# Minibinder variants against ribosomal protein bS6

The target is the bacterial small ribosomal subunit protein bS6.

Target sequence: MRRYETISIIHPGVGEDVLNSISQKTAEIIEKEAGTIITVDNWGLKKLAYPINKEQQGYYIYTEYAAVPSAVAEMERIFKIDDNVLKFMTIKLQEVYDPNKAVKSSLTARAHDDADEAESDEDE

Starting binder sequence: QSPEEILLIFMRQMMGKKPYTLEQLEGIKEFVYDVFVGYADEEEKKKFEEIIERFFKEKEKEVENQ

This is the structural model for those sequences.
């Protein structure tokens, strides 16, 4: 499995139910092929520099996940045909995702310092 | 709020979460071009290209230095 992140820009006129539905559909596609969602971060409603389909704003949703490439391709296919998804981008973060090192190691060991914070044993 | 300010706010939001590799920065740059430049007229396209390239060159130097 590989680690990815996707940022998507969603139509500003949708409600939270539609935003959640898009995130749930994404999770279903990923999990159907044994992937997992690592983080979902709603950046909220933002202004766009130029209109996309006449919209001057959009909801930004950031999702980090582990998936096989075929699941990512299906997710992106669904996004391309969904009228509520204005734009999206996927970045491959890691070629080999290790579930035992998922969130903790990416946060404590690589992004900041190599802290030995492996006390991932949850201590705090 | 000018289009340049909106672009800079997005780039800070996207890249303030964690450091990226040079390959990942290229992917982010492609998205920024698609969202911010892809439908601009030719004159505004040139303005955004200059801003985007300057910002990403600075980010690439930070990655190379650390």
């Amino acid at each position: 499995m590989r680690r990815y992140e996707t940022i998507s820009i969603i139509h500003p006129g949708v409600g939270e139910d539609v935003l959640n539905s898009i995130s749930q559909k994404t999770a279903e596609i990923i999990e159907k092929e044994a992937g997992t969602i690592i983080t979902v971060d709603n950046w909220g409603l933002k202004k766009l520099a130029y209109p996309i389909n006449k919209e001057q704003q959009g909801y930004y949703i950031y999702t980090e996940y582990a998936a096989v490439p075929s699941a990512v391709a299906e997710m992106e296919r669904i996004f391309k045909i969904d009228d509520n998804v204005l734009k999206f981008m996927t970045i491959k973060l890691q070629e080999v995702y290790d579930p035992n090192k998922a969130v903790k190691s990416s946060l404590t060991a690589r992004a900041h310092d190599d802290a030995d914070e492996a006390e991932s044993d949850e201590d705090e | 709020q000018s289009p340049e300010e909106i672009l800079l706010i997005f780039m800070r939001q996207m890249m303030g979460k964690k450091p990226y590799t040079l390959e990942q920065l290229e992917g982010i740059k492609e998205f920024v071009y698609d969202v911010f430049v892809g439908y601009a007229d030719e004159e505004e396209k040139k303005k955004f290209e200059e801003i985007i390239e300057r910002f990403f060159k600075e980010k690439e130097k930070e990655v190379e230095n650390q």

All structures and binding outcomes here are computed predictions, and none comes from an experiment.

## 1. Phe36Val

Phe36, in the binder's second helix, rests against target Ala49. With valine in its place, computed binding goes down, and the starting design remains the incumbent. The candidate has no reliable bound arrangement. Valine probably fills less of the space than the ring does, and its branched side chain is less suited to a helix.

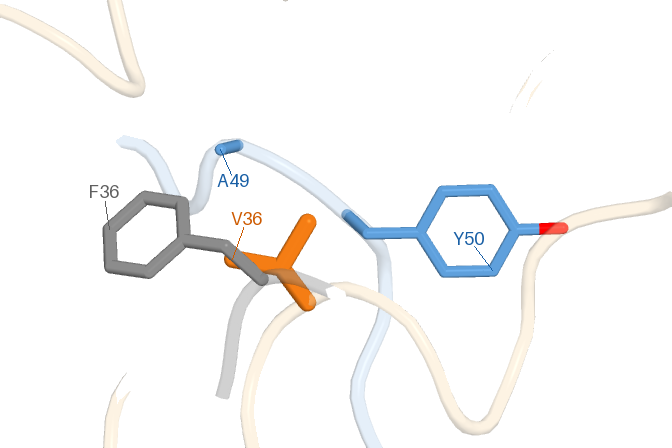
Phe36Val beside target Ala49 and Tyr50, with the old side chain in gray, the new one in orange and target residues in blue. Here and below, any dashes link polar atoms that lie close in one sampled model; the discussion ignores those that don't recur across predictions.

## 2. Phe48Met

In the third helix, binder Phe48 lies against target Tyr50. Methionine here is predicted to be helpful, and this candidate becomes the incumbent. Met48 only grazes Tyr50, so direct contact does not explain the gain. A flexible side chain may let its neighbours settle more comfortably around the target loop.

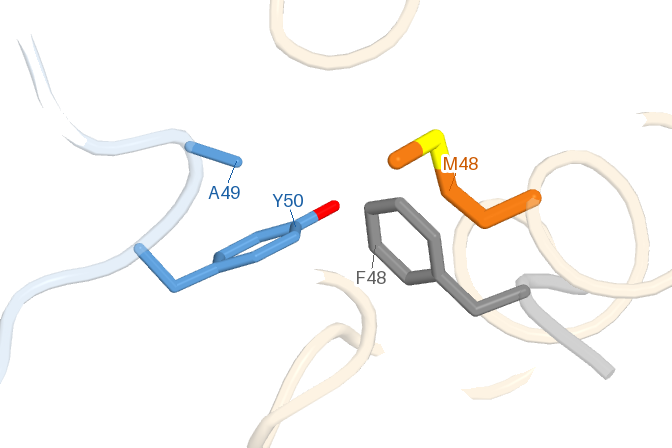
Phe48Met with target Ala49 and Tyr50.

## 3. Phe10Trp

Binder Phe10 extends from the first helix to the target's strand residues Trp43 and Tyr60. Enlarging it to tryptophan sends computed binding sharply down. No dependable complex is predicted, which suggests that this aromatic site has room for a single ring but not for the bulkier indole.

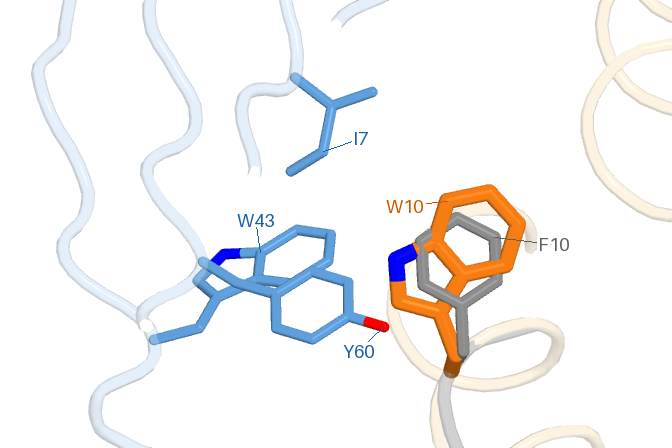
Phe10Trp overlaid on the incumbent's pose, with target Ile7, Trp43 and Tyr60.

## 4. Glu44Leu

This candidate puts leucine in place of binder Glu44, a third-helix residue that lies against target Tyr50 and hydrogen-bonds to it. The mutation is predicted to be harmful. Leu44 still meets the ring but cannot form the hydrogen bond, and binder Pro3 also loses its contact with Tyr50. Nonpolar contact alone seems a poor substitute for the carboxylate.

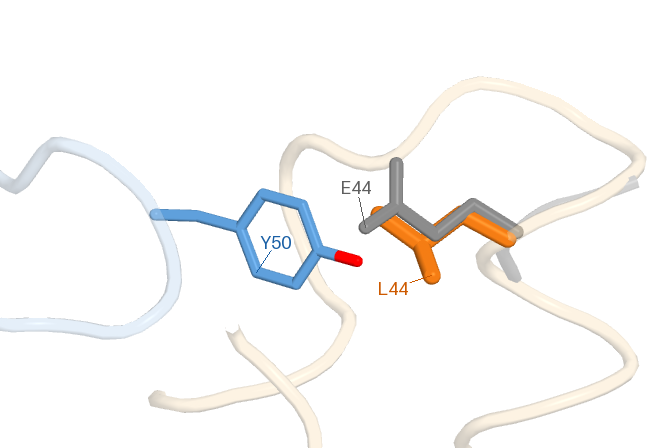
Glu44Leu and target Tyr50, with the incumbent overlaid on the candidate's pose.

## 5. Lys18Met

From the loop after the first helix, binder Lys18 forms salt bridges with target Glu5 and Glu64 and a hydrogen bond with Tyr62. Computed binding goes down when it becomes methionine. Met18 makes none of these interactions and merely brushes target Leu93. The two side chains have similar reach, so the missing positive charge is the likely cause.

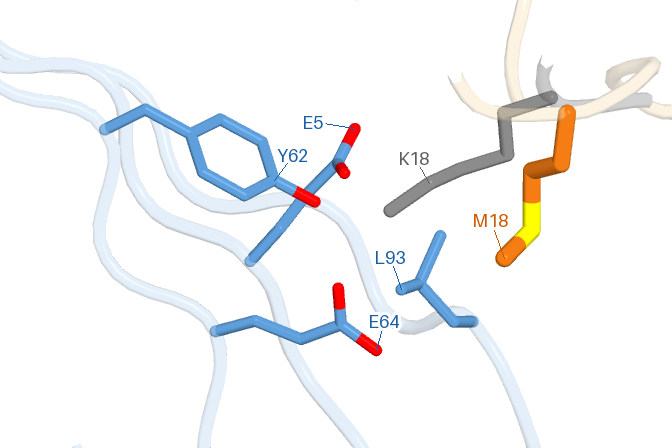
Lys18Met among target Glu5, Tyr62, Glu64 and Leu93.

## 6. Gln1Met

Gln1, at the binder's N-terminus, makes only glancing contact with target Lys47. Changing it to methionine is predicted to be harmful. Met1 has no lasting target contact. Elsewhere, binder Gln24 gains contact with target Leu93, while target Tyr50 gains packing from binder Tyr39 and loses it from Glu44. These mixed shifts offer no clear explanation.

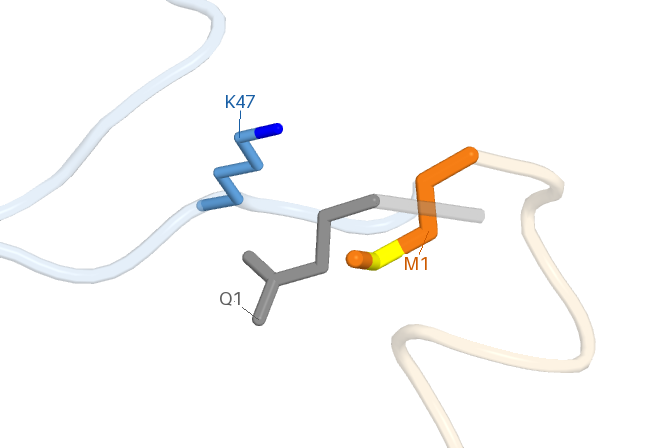
Gln1Met near target Lys47.

## 7. Gln13Val

Binder Gln13, in the first helix, leans on target Trp43. With valine there, computed binding goes down steeply. The candidate cannot be placed on the target with any certainty. A short, β-branched side chain may both fall short of the tryptophan and weaken the helix.

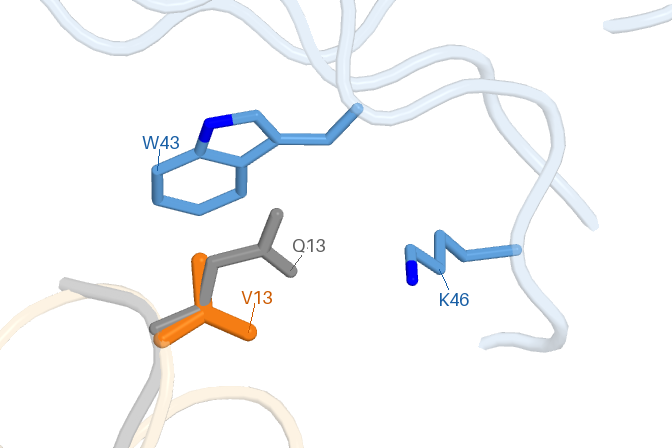
Gln13Val superimposed on the incumbent's pose, with target Trp43 and Lys46.

## 8. Gln13Arg

The same Gln13, lying against target Trp43, now becomes arginine. Computed binding is essentially unchanged, and the incumbent keeps its glutamine. Arg13 preserves the Trp43 contact and adds a salt bridge to target Asp41, but sits close to the positive target Lys46. Binder Tyr39 also gains contact with target Tyr50. Attraction and repulsion may roughly cancel, and the comparison with valine suggests that the position needs a long side chain.

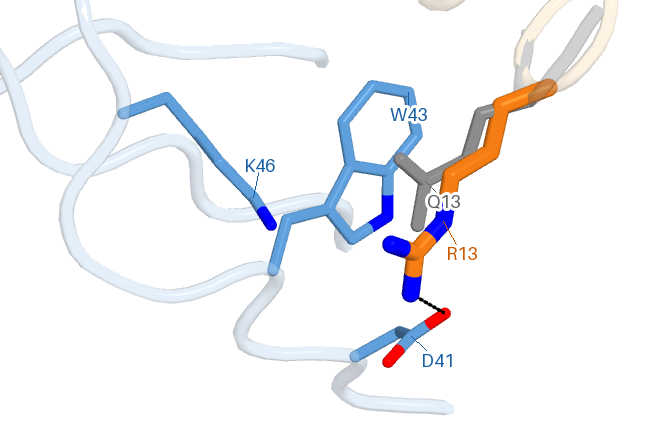
Gln13Arg with target Asp41, Trp43 and Lys46.

## 9. Gln24Leu

In the second helix, binder Gln24 touches target Ile91 and hydrogen-bonds to the backbone of Lys92 and Leu93. Leucine is predicted to be very harmful here, and no trustworthy bound structure emerges. Although similar in size, leucine lacks the amide that probably fastens the binder to this strand.

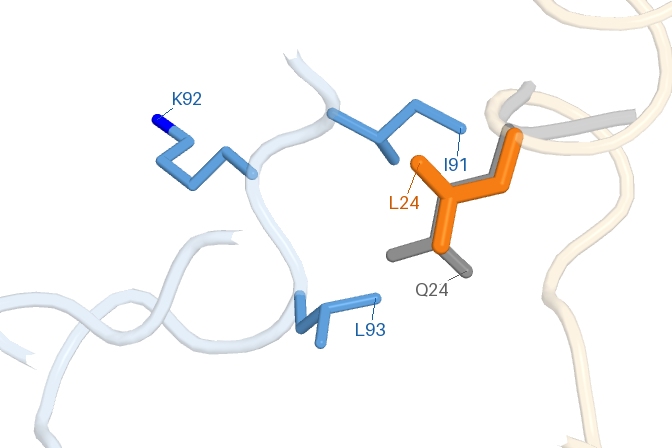
Gln24Leu overlaid on the incumbent's pose, beside target Ile91, Lys92 and Leu93.

## 10. Gln1Lys

Lysine replaces binder Gln1, the terminal residue that skims target Lys47. Computed binding goes down by a wide margin. Lys1 touches Lys47 just as lightly, so the contacts do not account for so large an effect. Charge repulsion could contribute, but it would not explain why neutral methionine also fares worse than glutamine.

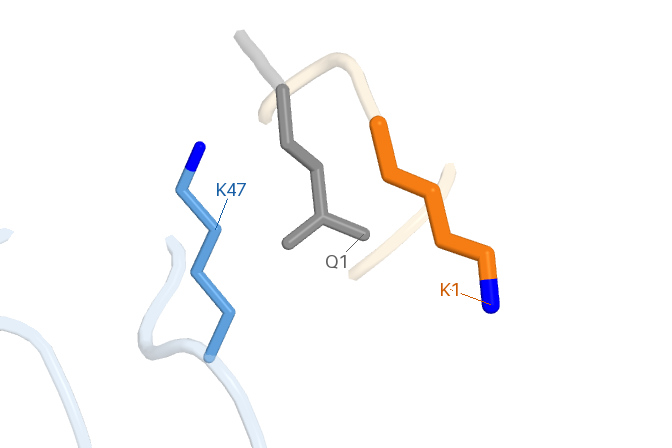
Gln1Lys near target Lys47.

## 11. Phe31Lys

Binder Phe31, in the second helix, sits on a patch formed by target Ile7, Ile9, Phe88 and Met89. The mutation to lysine is predicted to be severely harmful. It leaves no well-defined complex, plausibly because it removes a broad ring from a hydrophobic surface and substitutes a charge that is costly to bury.

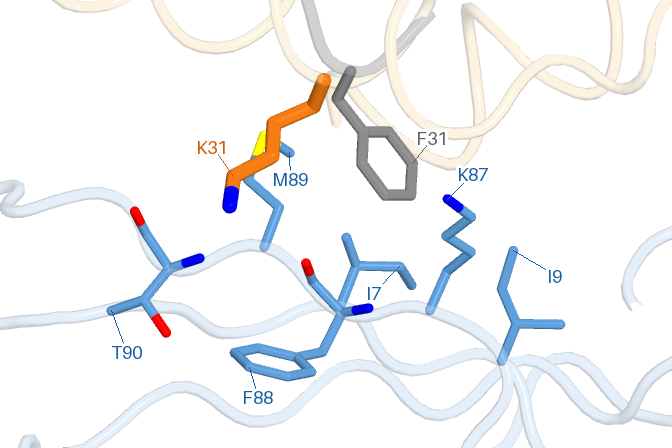
Phe31Lys placed on the incumbent's pose, with target residues including Ile7, Ile9, Phe88 and Met89.

## 12. Tyr20Gly

The binder's loop residue Tyr20 lies along target Glu5 and hydrogen-bonds to it. Reducing it to glycine takes computed binding far down, and the binder's placement becomes uncertain. Glycine has no side chain to make either interaction, and it may also loosen the loop that carries Lys18.

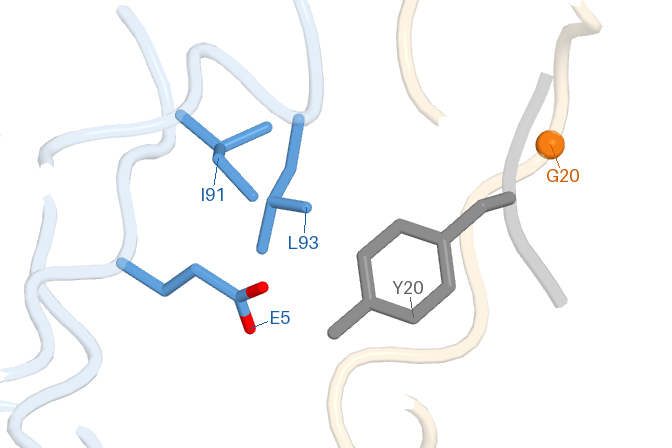
Tyr20Gly superimposed on the incumbent's pose, with target Glu5, Ile91 and Leu93.

## 13. Phe36Pro

Binder Phe36, the second-helix partner of target Ala49, is changed to proline. This mutation is predicted to be strongly harmful. As with valine, no convincing bound arrangement results. Both mutations remove the ring, but proline also lacks the backbone NH used in helical hydrogen bonding, which may explain its larger cost.

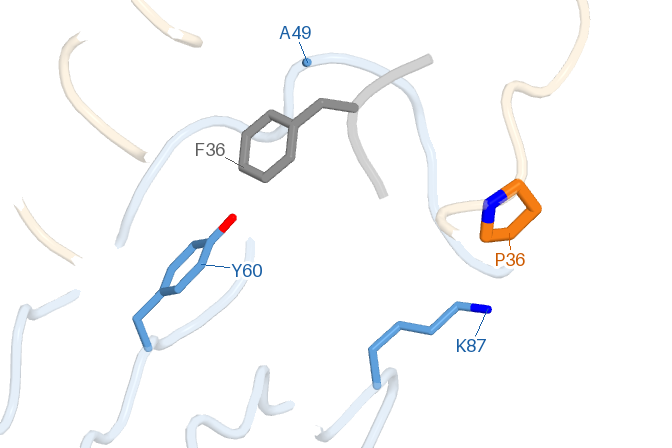
Phe36Pro overlaid on the incumbent's pose, with target Ala49, Tyr60 and Lys87.

## 14. Ile28Phe

Ile28, in the binder's second helix, meets target Ile91. Computed binding goes down heavily with phenylalanine, and the modelled complex is too uncertain to show new contacts. Both residues are hydrophobic, so shape is the likelier problem: a rigid ring may not fit between helix and strand.

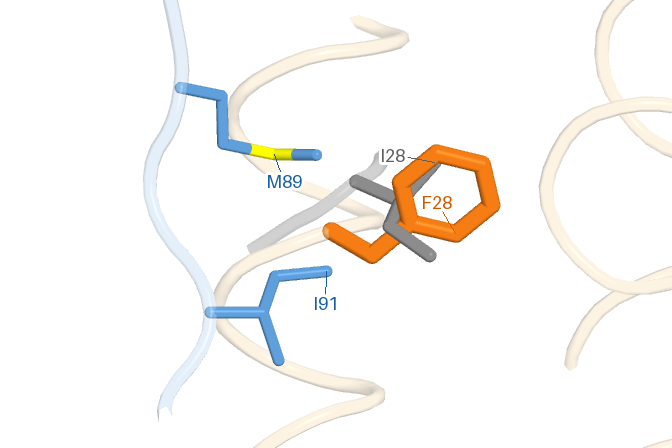
Ile28Phe beside target Met89 and Ile91.

## 15. Ile6Ala

From the first helix, binder Ile6 contacts target Lys47, Leu48 and Ala49. Trimming it to alanine is predicted to be harmless, though with no real gain it is not carried forward. Ala6 reaches only Ala49, and binder Pro3 loses contact with target Tyr50. The lost contacts apparently contribute little, or alanine's preference for helices offsets them.

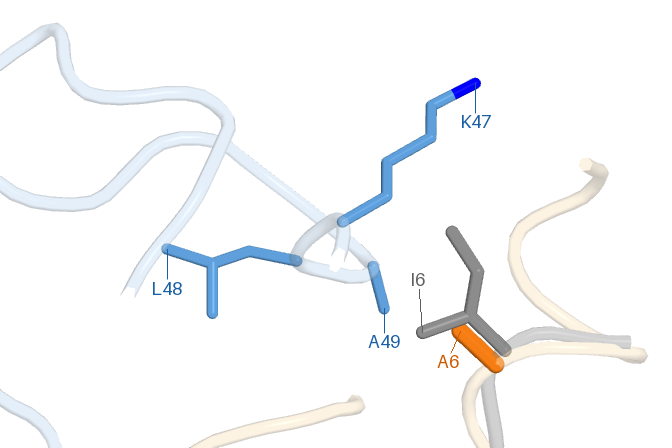
Ile6Ala with target Lys47, Leu48 and Ala49.

## 16. Asp41Pro

The binder's own Asp41, in the loop before the third helix, has no persistent contact with the target. With proline there, computed binding goes up, and the new incumbent carries both Met48 and Pro41. The proline ring rests against target Tyr50, while binder Val35 loses its packing against target Lys87. The gain may come from the added nonpolar contact, a stiffer loop, or both.

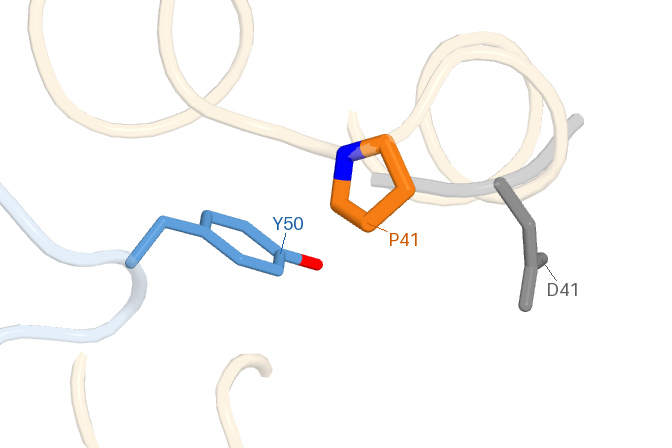
Binder Asp41Pro beside target Tyr50.

## 17. Val35Phe

In the incumbent, second-helix Val35 lightly touches target Ile9, Tyr50, Ile52 and Lys87. Phenylalanine at this position is predicted to be highly harmful. The candidate has no reliable placement on the target. Light contacts need not mean spare room, and the ring probably crowds the surrounding residues.

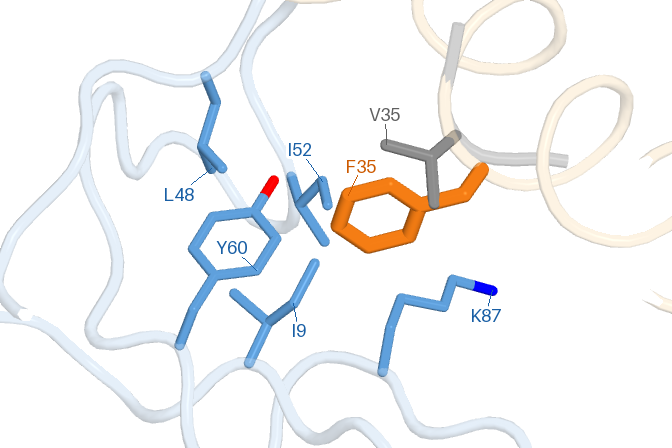
Val35Phe placed on the incumbent's pose, among target Ile9, Leu48, Ile52, Tyr60 and Lys87.

## 18. Ile9Glu

Glutamate replaces the binder's Ile9, a first-helix residue with no stable target partner. The mutation is predicted to be helpful and joins the incumbent. Glu9 forms a salt bridge with target Lys46, and this charge pairing at a previously unused position is the likely source of the gain.

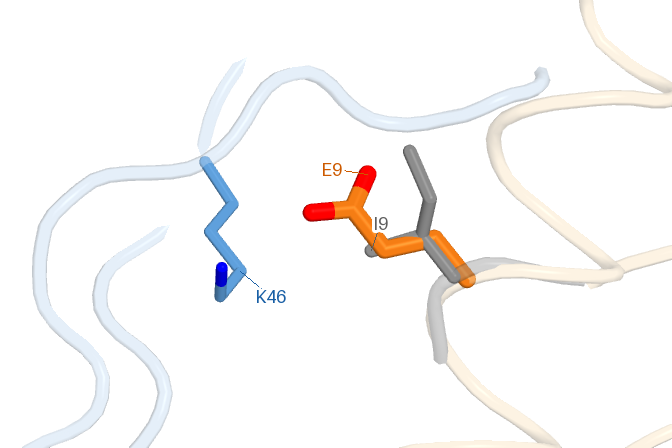
Binder Ile9Glu beside target Lys46.

## The final design and what bS6 asks of a binder

The best design overall combines Phe48Met, Asp41Pro and Ile9Glu. Its computed binding is far above that of the starting design, and its interface is predicted with confidence.

Final binder sequence: QSPEEILLEFMRQMMGKKPYTLEQLEGIKEFVYDVFVGYAPEEEKKKMEEIIERFFKEKEKEVENQ

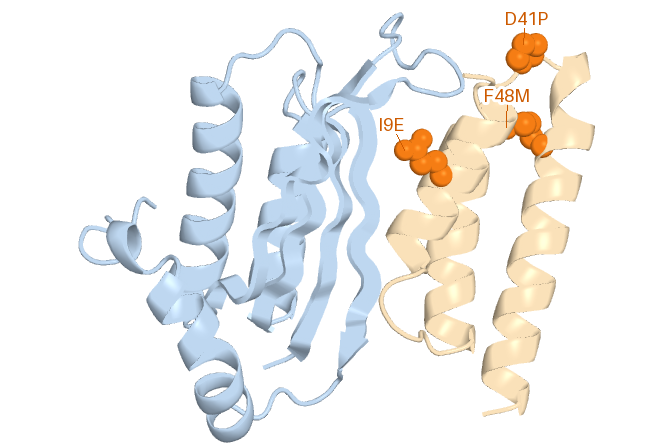
The whole final complex, with the target in pale blue, the binder in pale orange and the side chains from Ile9Glu, Asp41Pro and Phe48Met as orange spheres.

The predictions favor closely fitted hydrophobic side chains over the target's strands. Binder Phe10 meets target Trp43 and Tyr60, binder Phe31 covers target Ile7, Ile9, Phe88 and Met89, and binder Ile28 lies against target Met89 and Ile91. Binder position 13 appears to need a side chain long enough to reach Trp43, with glutamine and arginine serving about equally.

Around this core, the predictions favor matched polar groups. These are a positive binder Lys18 for target Glu5 and Glu64, a negative binder Glu9 for target Lys46, the binder's Tyr20 for target Glu5, and the amide of binder Gln24 for the target backbone at Lys92 and Leu93. Along the target's loop, Ala49 is best served by the ring of binder Phe36, and Tyr50 by nonpolar binder Pro41 and Met48 together with a hydrogen bond from Glu44.

The predictions argue against enlarging binder positions 10, 28 and 35 with bulky rings, placing a positive charge at 31, putting valine at 13 or 36 or proline at 36, and removing the polar groups at 18, 20, 24 and 44. Binder Ile6 tolerates trimming, whereas Gln1 is best kept, although its faint contact does not explain why.